The target is a T9SS type A sorting domain-containing protein from Flavobacteriaceae, possibly a single domain of it.

Target sequence: MKTLFLIFFLLATCHTAVSQSNDPNRDIETKSVFKCHPNPVENDLFIVGTHKIKSVEFIDVLGKRAAIYLFNKSIIKLDVSYLKSGIYLLQVIDENNKVETKKLVVK

Starting nanobody, numbered sequentially along the chain: QLQLVESGGGLVQAGGSLRLSCTASGSSSIMGWFRQGPGKEREFVAYIIVSDGSTYYADSVKGRFTISRDNAKNTLYLQMNSLKSEDTAVYYCAADDSDSPYDEVWGKGTRVTVSS

Predicted structure:
Amino acid sequence: MKTLFLIFFLLATCHTAVSQSNDPNRDIETKSVFKCHPNPVENDLFIVGTHKIKSVEFIDVLGKRAAIYLFNKSIIKLDVSYLKSGIYLLQVIDENNKVETKKLVVK
Amino acid sequence: QLQLVESGGGLVQAGGSLRLSCTASGSSSIMGWFRQGPGKEREFVAYIIVSDGSTYYADSVKGRFTISRDNAKNTLYLQMNSLKSEDTAVYYCAADDSDSPYDEVWGKGTRVTVSS
């Protein structure tokens, strides 16, 4: 006796709330949270926030936290020479709780 | 102990130019300019990496502003051209302190007012 399981996917019609800018003279504006250099990096990584940075997190290709740093400043020099060579996601959170993620290559 | 002293702020007409200076009394790896406009939070403008002279800019000033450094004078410059009213702000020099790498140092700021 075979049980037919009808999964009604309740498609939460996620009404994509289309957030539109009301400024017709401006294209879509996304303000950057940070810039970092160099990329690729070997030793010293320089991270400069638009605002004060609260945290910097390195996430490896397995999705694991390789490192996290807490700050209350906009100008950061980090020695990353201890990180294994590879691709990381660099996730930065600023004082306004805005989050930005960039790809970083560690040599 | 790193100290930063800015100068060169003032009143300038839109489309005009102004050059800011920041003299440092110590060593740093990064020097940069930030600004705070009326009723706004402080924001990044430009920075320079001291060891190789690499420069980086906020999108809003790219092509109009030039950051540079005179190594002999330990002085940071910001050449501001094609000034707009939105550039009105207090401009701050900031740097890391090479002797205290967990600290950042800020100048007192210099006011730039761009009139229409």

Every structure and binding effect described here is computed, and none is measured.

## Candidate 1

What happens when the binder takes I to L at position 30, D to N at 96 and D to E at 103?

Result: It is a poorer predicted binder than its parent, the starting design, which is kept. Binder L30 rests against target F46 and I75 as I30 does, while positions 96 and 103 still only graze the target. Binder S29 loses its hydrogen bond to target K77, which may contribute, but no single swap can be blamed.

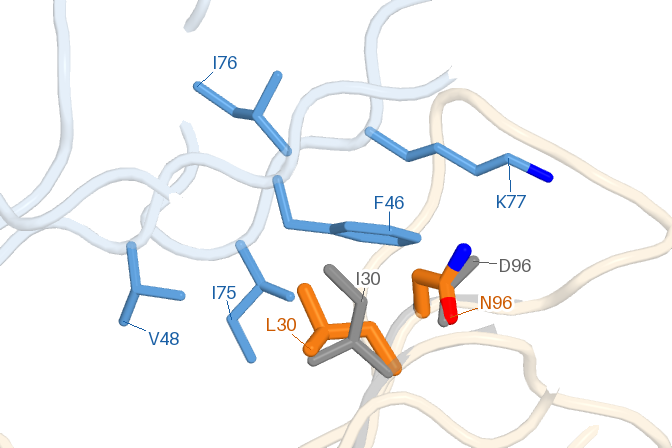
I to L at position 30 and D to N at 96 near target F46, I75 and K77, with old side chains gray, new ones orange and target residues blue. These views use one predicted model apiece and draw its polar contacts as dashes; the text counts only contacts that most of the models share.

## Candidate 2

How does E to I at position 104 fare?

Result: The candidate is expected to be a much weaker binder. The parent's E104 lies against target K73 and hydrogen-bonds to the backbone of target S74 and I75. An isoleucine side chain cannot make those bonds, which may be why no reliable binding pose emerges.

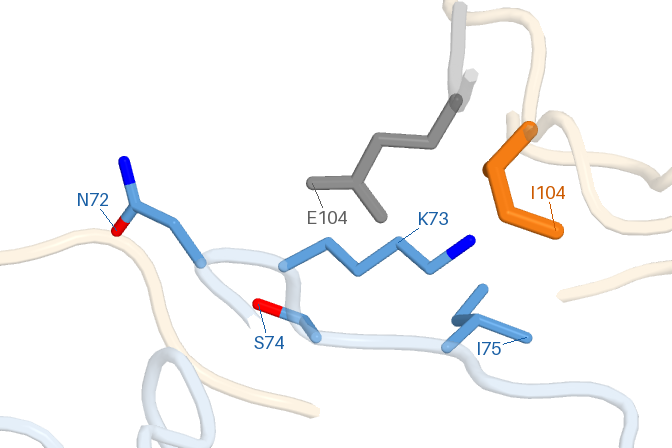
E to I at position 104, beside target K73, S74 and I75.

## Candidate 3

What follows from Y to F at position 47, Y to R at 56 and D to R at 96?

Result: This is a far poorer predicted binder, and its placement is uncertain. In the parent, Y47 meets target V48, Y56 meets target H37, and D96 brushes target I75 and K77. The new arginines may be unwelcome near target K35 and K77, which are also positive, though neither is tested alone.

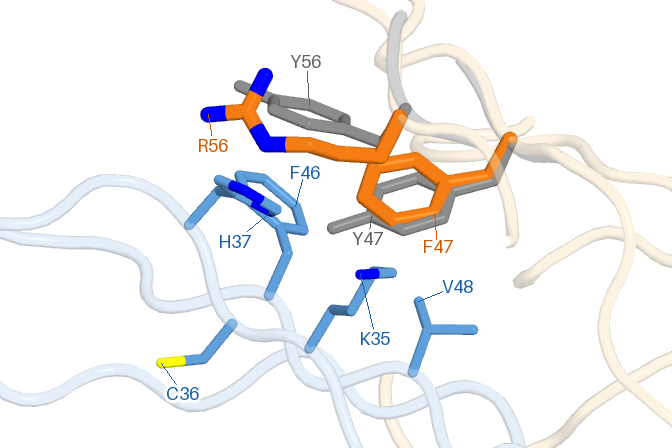
Y to F at position 47 and Y to R at 56, near target K35, H37 and V48.

## Candidate 4

Where do Y to P at position 47, D to L at 96 and Y to R at 102 leave the design?

Result: Predicted binding is about the same, and the parent stays. Binder P47 still touches target V48, and binder L96 settles against target I75, I76 and K77. Binder R102 keeps the backbone hydrogen bond to target K73. Elsewhere, binder S54 gains a hydrogen bond to target H37 and binder Y56 reaches target K35, but binder S29 and P101 lose their hydrogen bonds. The gains and losses may cancel.

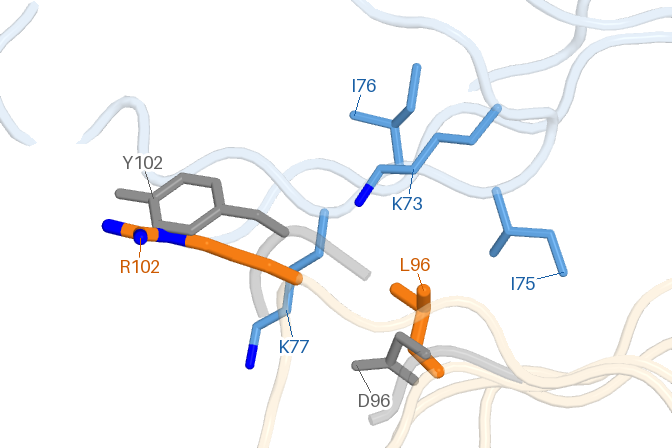
D to L at position 96 and Y to R at 102, with target K73, I75, I76 and K77.

## Candidate 5

What do three larger side chains do: I to Y at position 30, I to F at 49 and A to I at 95?

Result: A weaker binder is expected. The parent's I30 and I49 both lean on target F46, with I30 also meeting target I75 and A95 just reaching it. Enlarging all three may crowd this hydrophobic patch, but the new pose is too uncertain to tell.

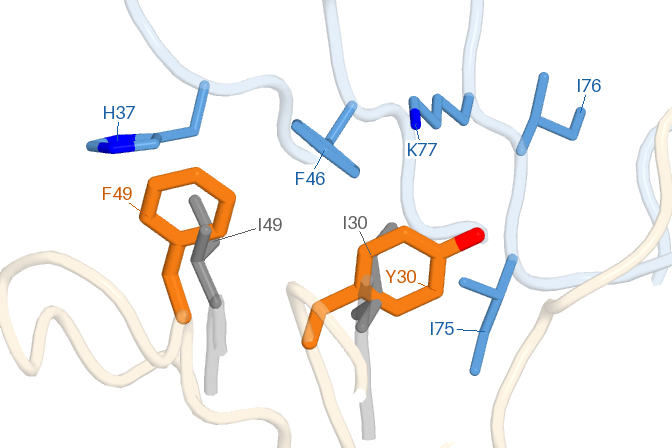
I to Y at position 30 and I to F at 49, near target H37, F46 and I75.

## Candidate 6

How does E to L at position 104 compare with the parent?

Result: It is a much poorer predicted binder, without a dependable pose. Leucine is close to glutamate in size but has no carboxylate to bond with the backbone of target S74 and I75. Filling the space does not seem to be enough.

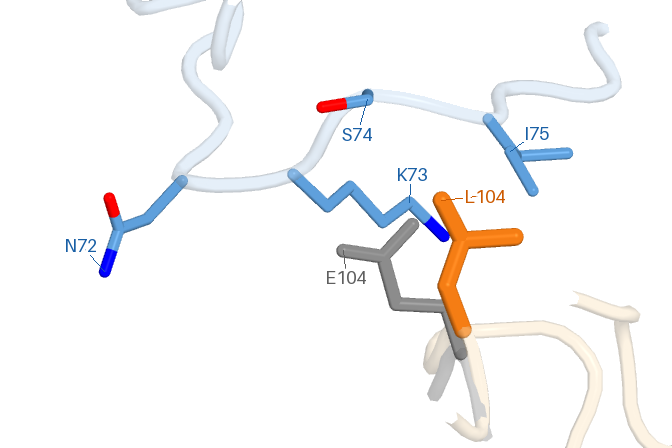
E to L at position 104, beside target K73, S74 and I75.

## Candidate 7

What if I to L at position 30 and I to T at 49 accompany E to L at 104?

Result: The combination is expected to be a far weaker binder, and it cannot be placed reliably. Threonine offers target F46 less hydrophobic surface than the parent's I49 does. However, the swap at 104 causes a large drop by itself, so little can be learned about the other two.

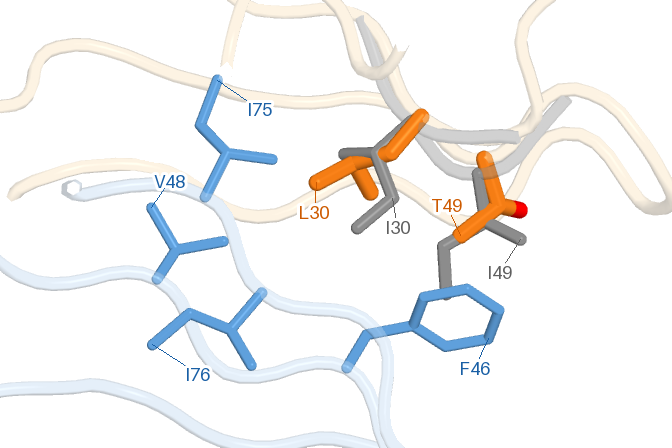
I to L at position 30 and I to T at 49, near target F46, V48 and I75.

## Candidate 8

What is the effect of S to E at position 98?

Result: The candidate is a comparable predicted binder, and the swap is not kept. Neither side chain makes lasting contact with the target, which probably explains why the added length and charge matter little.

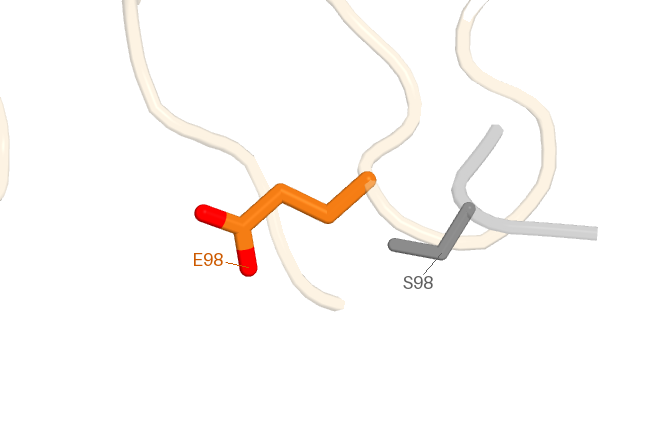
S to E at position 98, with no target residue near enough to be drawn.

## Candidate 9

How does the binder respond to Y to F at position 56, D to F at 96 and Y to R at 102?

Result: It becomes a far poorer predicted binder, with no trustworthy pose. The parent's Y56 touches target H37, its D96 skims target I75 and K77, and its Y102 has a backbone hydrogen bond to target K73. Candidate 4 tolerates R102, so suspicion leans toward the lost hydroxyl at 56 or the bulky ring at 96, without settling on either.

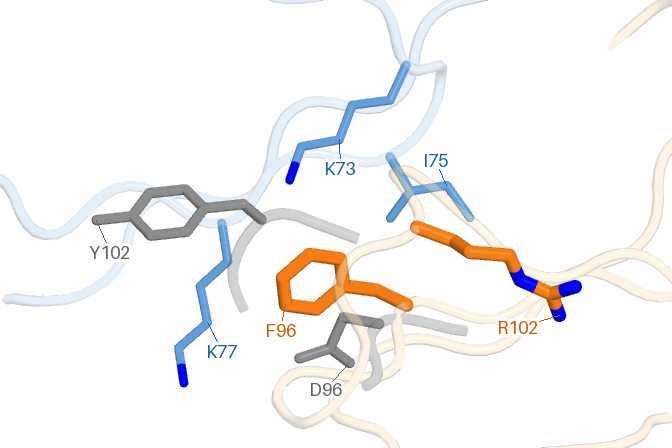
D to F at position 96 and Y to R at 102, near target K73, I75 and K77.

## Candidate 10

What comes of E to F at position 104?

Result: A much weaker binder is expected, and its position on the target is unresolved. Like isoleucine and leucine, the aromatic ring cannot replace glutamate's hydrogen bonds to the backbone of target S74 and I75. Together, these single swaps suggest that the site needs a hydrogen-bond acceptor.

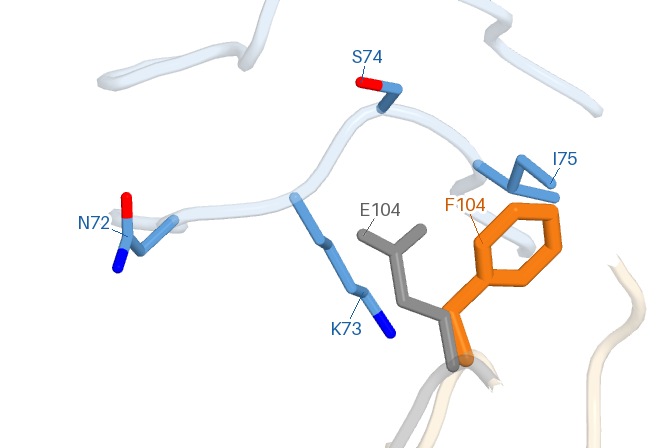
E to F at position 104, beside target K73, S74 and I75.

## Candidate 11

What does Y to T at position 102 do?

Result: The candidate is expected to bind about as well as the parent, which is retained. The backbone hydrogen bond to target K73 fades to a light touch, while binder Y47 picks up contact with target H37. The ring at 102 appears dispensable.

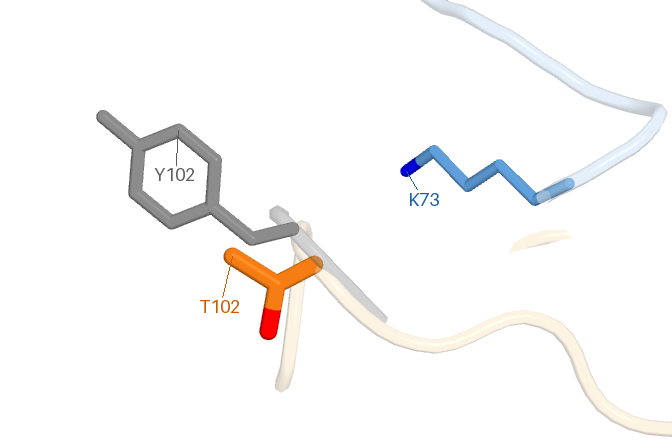
Y to T at position 102, next to target K73.

## Candidate 12

What happens with I to F at position 49, Y to D at 56 and D to N at 96?

Result: This is a far better predicted binder, and it becomes the parent. Binder F49 spans target H37 and F46, where I49 reaches only F46. Binder D56 trades tyrosine's contact with target H37 for a salt bridge to target K35, and binder N96 only grazes target F46 and I75.

The wider ring contact and the charge pair plausibly outweigh what is lost: the hydrogen bonds from binder S29 and P101, and the contact of binder I30 with target I75. Because the swaps arrive together, none can take sole credit.

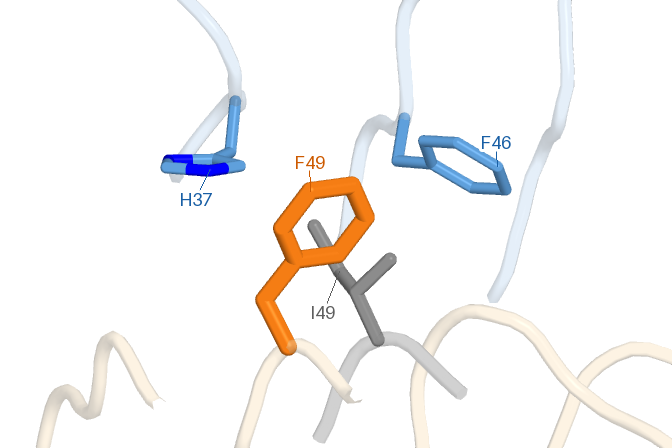
I to F at position 49, with target H37 and F46.

## Candidate 13

How does this parent take D to S at position 52, S to N at 100 and E to D at 104?

Result: The candidate is expected to be a much weaker binder and is set aside. Binder D104 keeps the bonds to the backbone of target S74 and I75, and binder N100 adds a backbone hydrogen bond to target K73. However, binder S52 loses aspartate's hydrogen bond to target H37, and binder F44 loses its packing and backbone pairing with target T50. Those losses may explain the drop, although a cost from the shorter acid at 104 cannot be excluded.

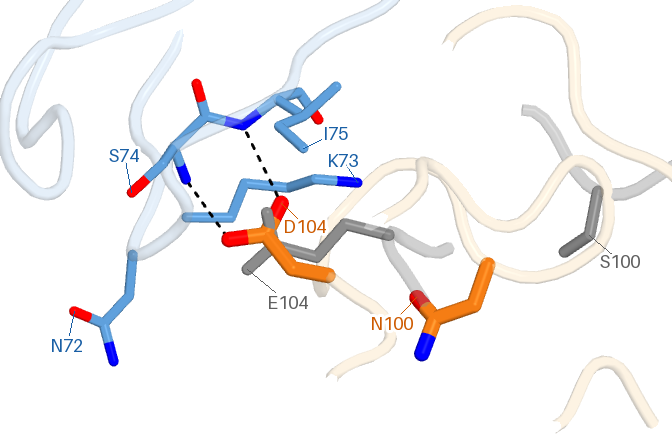
E to D at position 104 and S to N at 100, near target K73, S74 and I75.

## Candidate 14

What does I to L at position 30 do on its own?

Result: It is expected to be a stronger binder and is carried forward as the parent. Where binder I30 touches only target F46, L30 reaches F46, V48 and I75, and binder N96 now also rests on target F46. Leucine branches farther from the backbone, which may fit this hydrophobic patch better in the present setting. The same swap appears in candidates 1 and 7, where other swaps or different neighbours may mask any benefit.

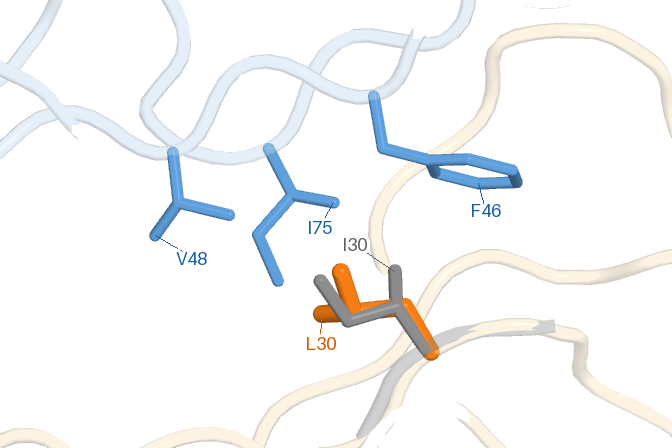
I to L at position 30, with target F46, V48 and I75.

## Candidate 15

Where do F to N at position 49, D to Q at 56 and A to S at 95 lead?

Result: They give a far poorer predicted binder whose pose is in doubt. The binder gives up the ring that covers target H37 and F46 and the charge that pairs with target K35. Either loss could matter, and the added hydroxyl at 95, near target I75, is not tested separately.

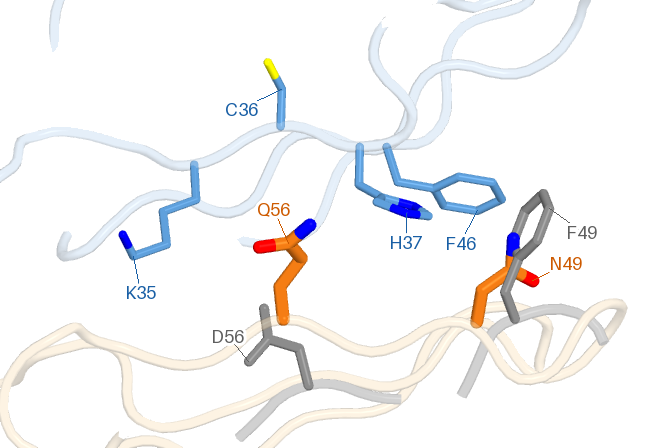
F to N at position 49 and D to Q at 56, near target K35, H37 and F46.

## Candidate 16

What is the outcome of F to S at position 49, N to R at 96 and E to Y at 104?

Result: A much weaker binder is expected, with no convincing pose, so the parent stands. Its F49 and N96 both contact target F46, and its E104 bonds to the backbone of target S74 and I75. Earlier single swaps suggest that losing the glutamate could be enough, though the other two may add to the cost.

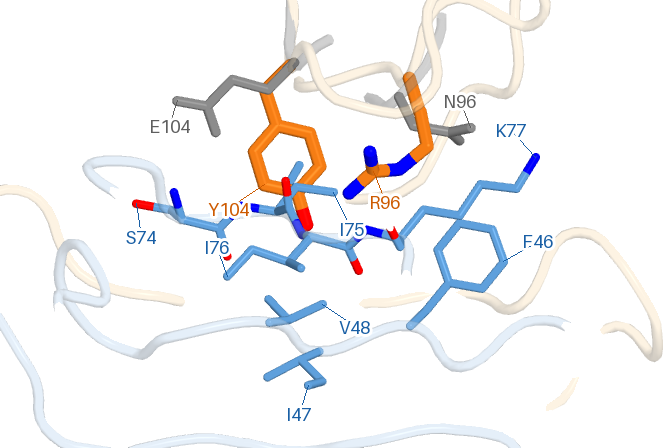
E to Y at position 104 and N to R at 96, near target F46, S74, I75 and K77.

## What the predictions favor

Candidate 14 is the best design overall and a far better predicted binder than the start, with a confidently modelled interface. It carries I to L at position 30, I to F at 49, Y to D at 56 and D to N at 96.

Final sequence: QLQLVESGGGLVQAGGSLRLSCTASGSSSLMGWFRQGPGKEREFVAYIFVSDGSTDYADSVKGRFTISRDNAKNTLYLQMNSLKSEDTAVYYCAANDSDSPYDEVWGKGTRVTVSS

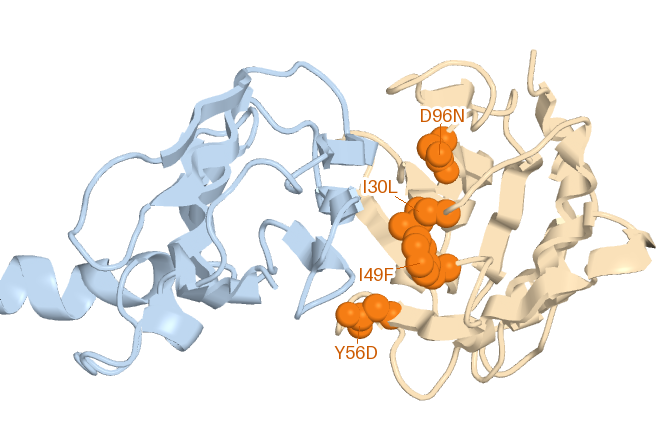
The whole final complex, with the target pale blue, the binder pale orange and the side chains that differ from the start as orange spheres.

The predictions most clearly favor glutamate at binder position 104, where it hydrogen-bonds to the backbone of target S74 and I75. In the final setting, they also favor leucine at 30 against the hydrophobic patch of target F46, V48 and I75. An aromatic ring at 49 across target H37 and F46, an acid at 56 facing target K35, and asparagine at 96 are supported as a group.

Other modelled contacts look worth preserving, though none is tested alone. Binder D52 hydrogen-bonds to target H37, binder F44 pairs its backbone with target T50, and binder F34 lies against target S74 and I75. Binder positions 98 and 102 appear more forgiving.

The predictions argue against hydrophobic replacements at 104. More tentatively, since the evidence comes from combined swaps, they disfavor small polar residues at 49, arginine at 56 or 96 near the target's lysines, and enlarging 30, 49 and 95 all at once.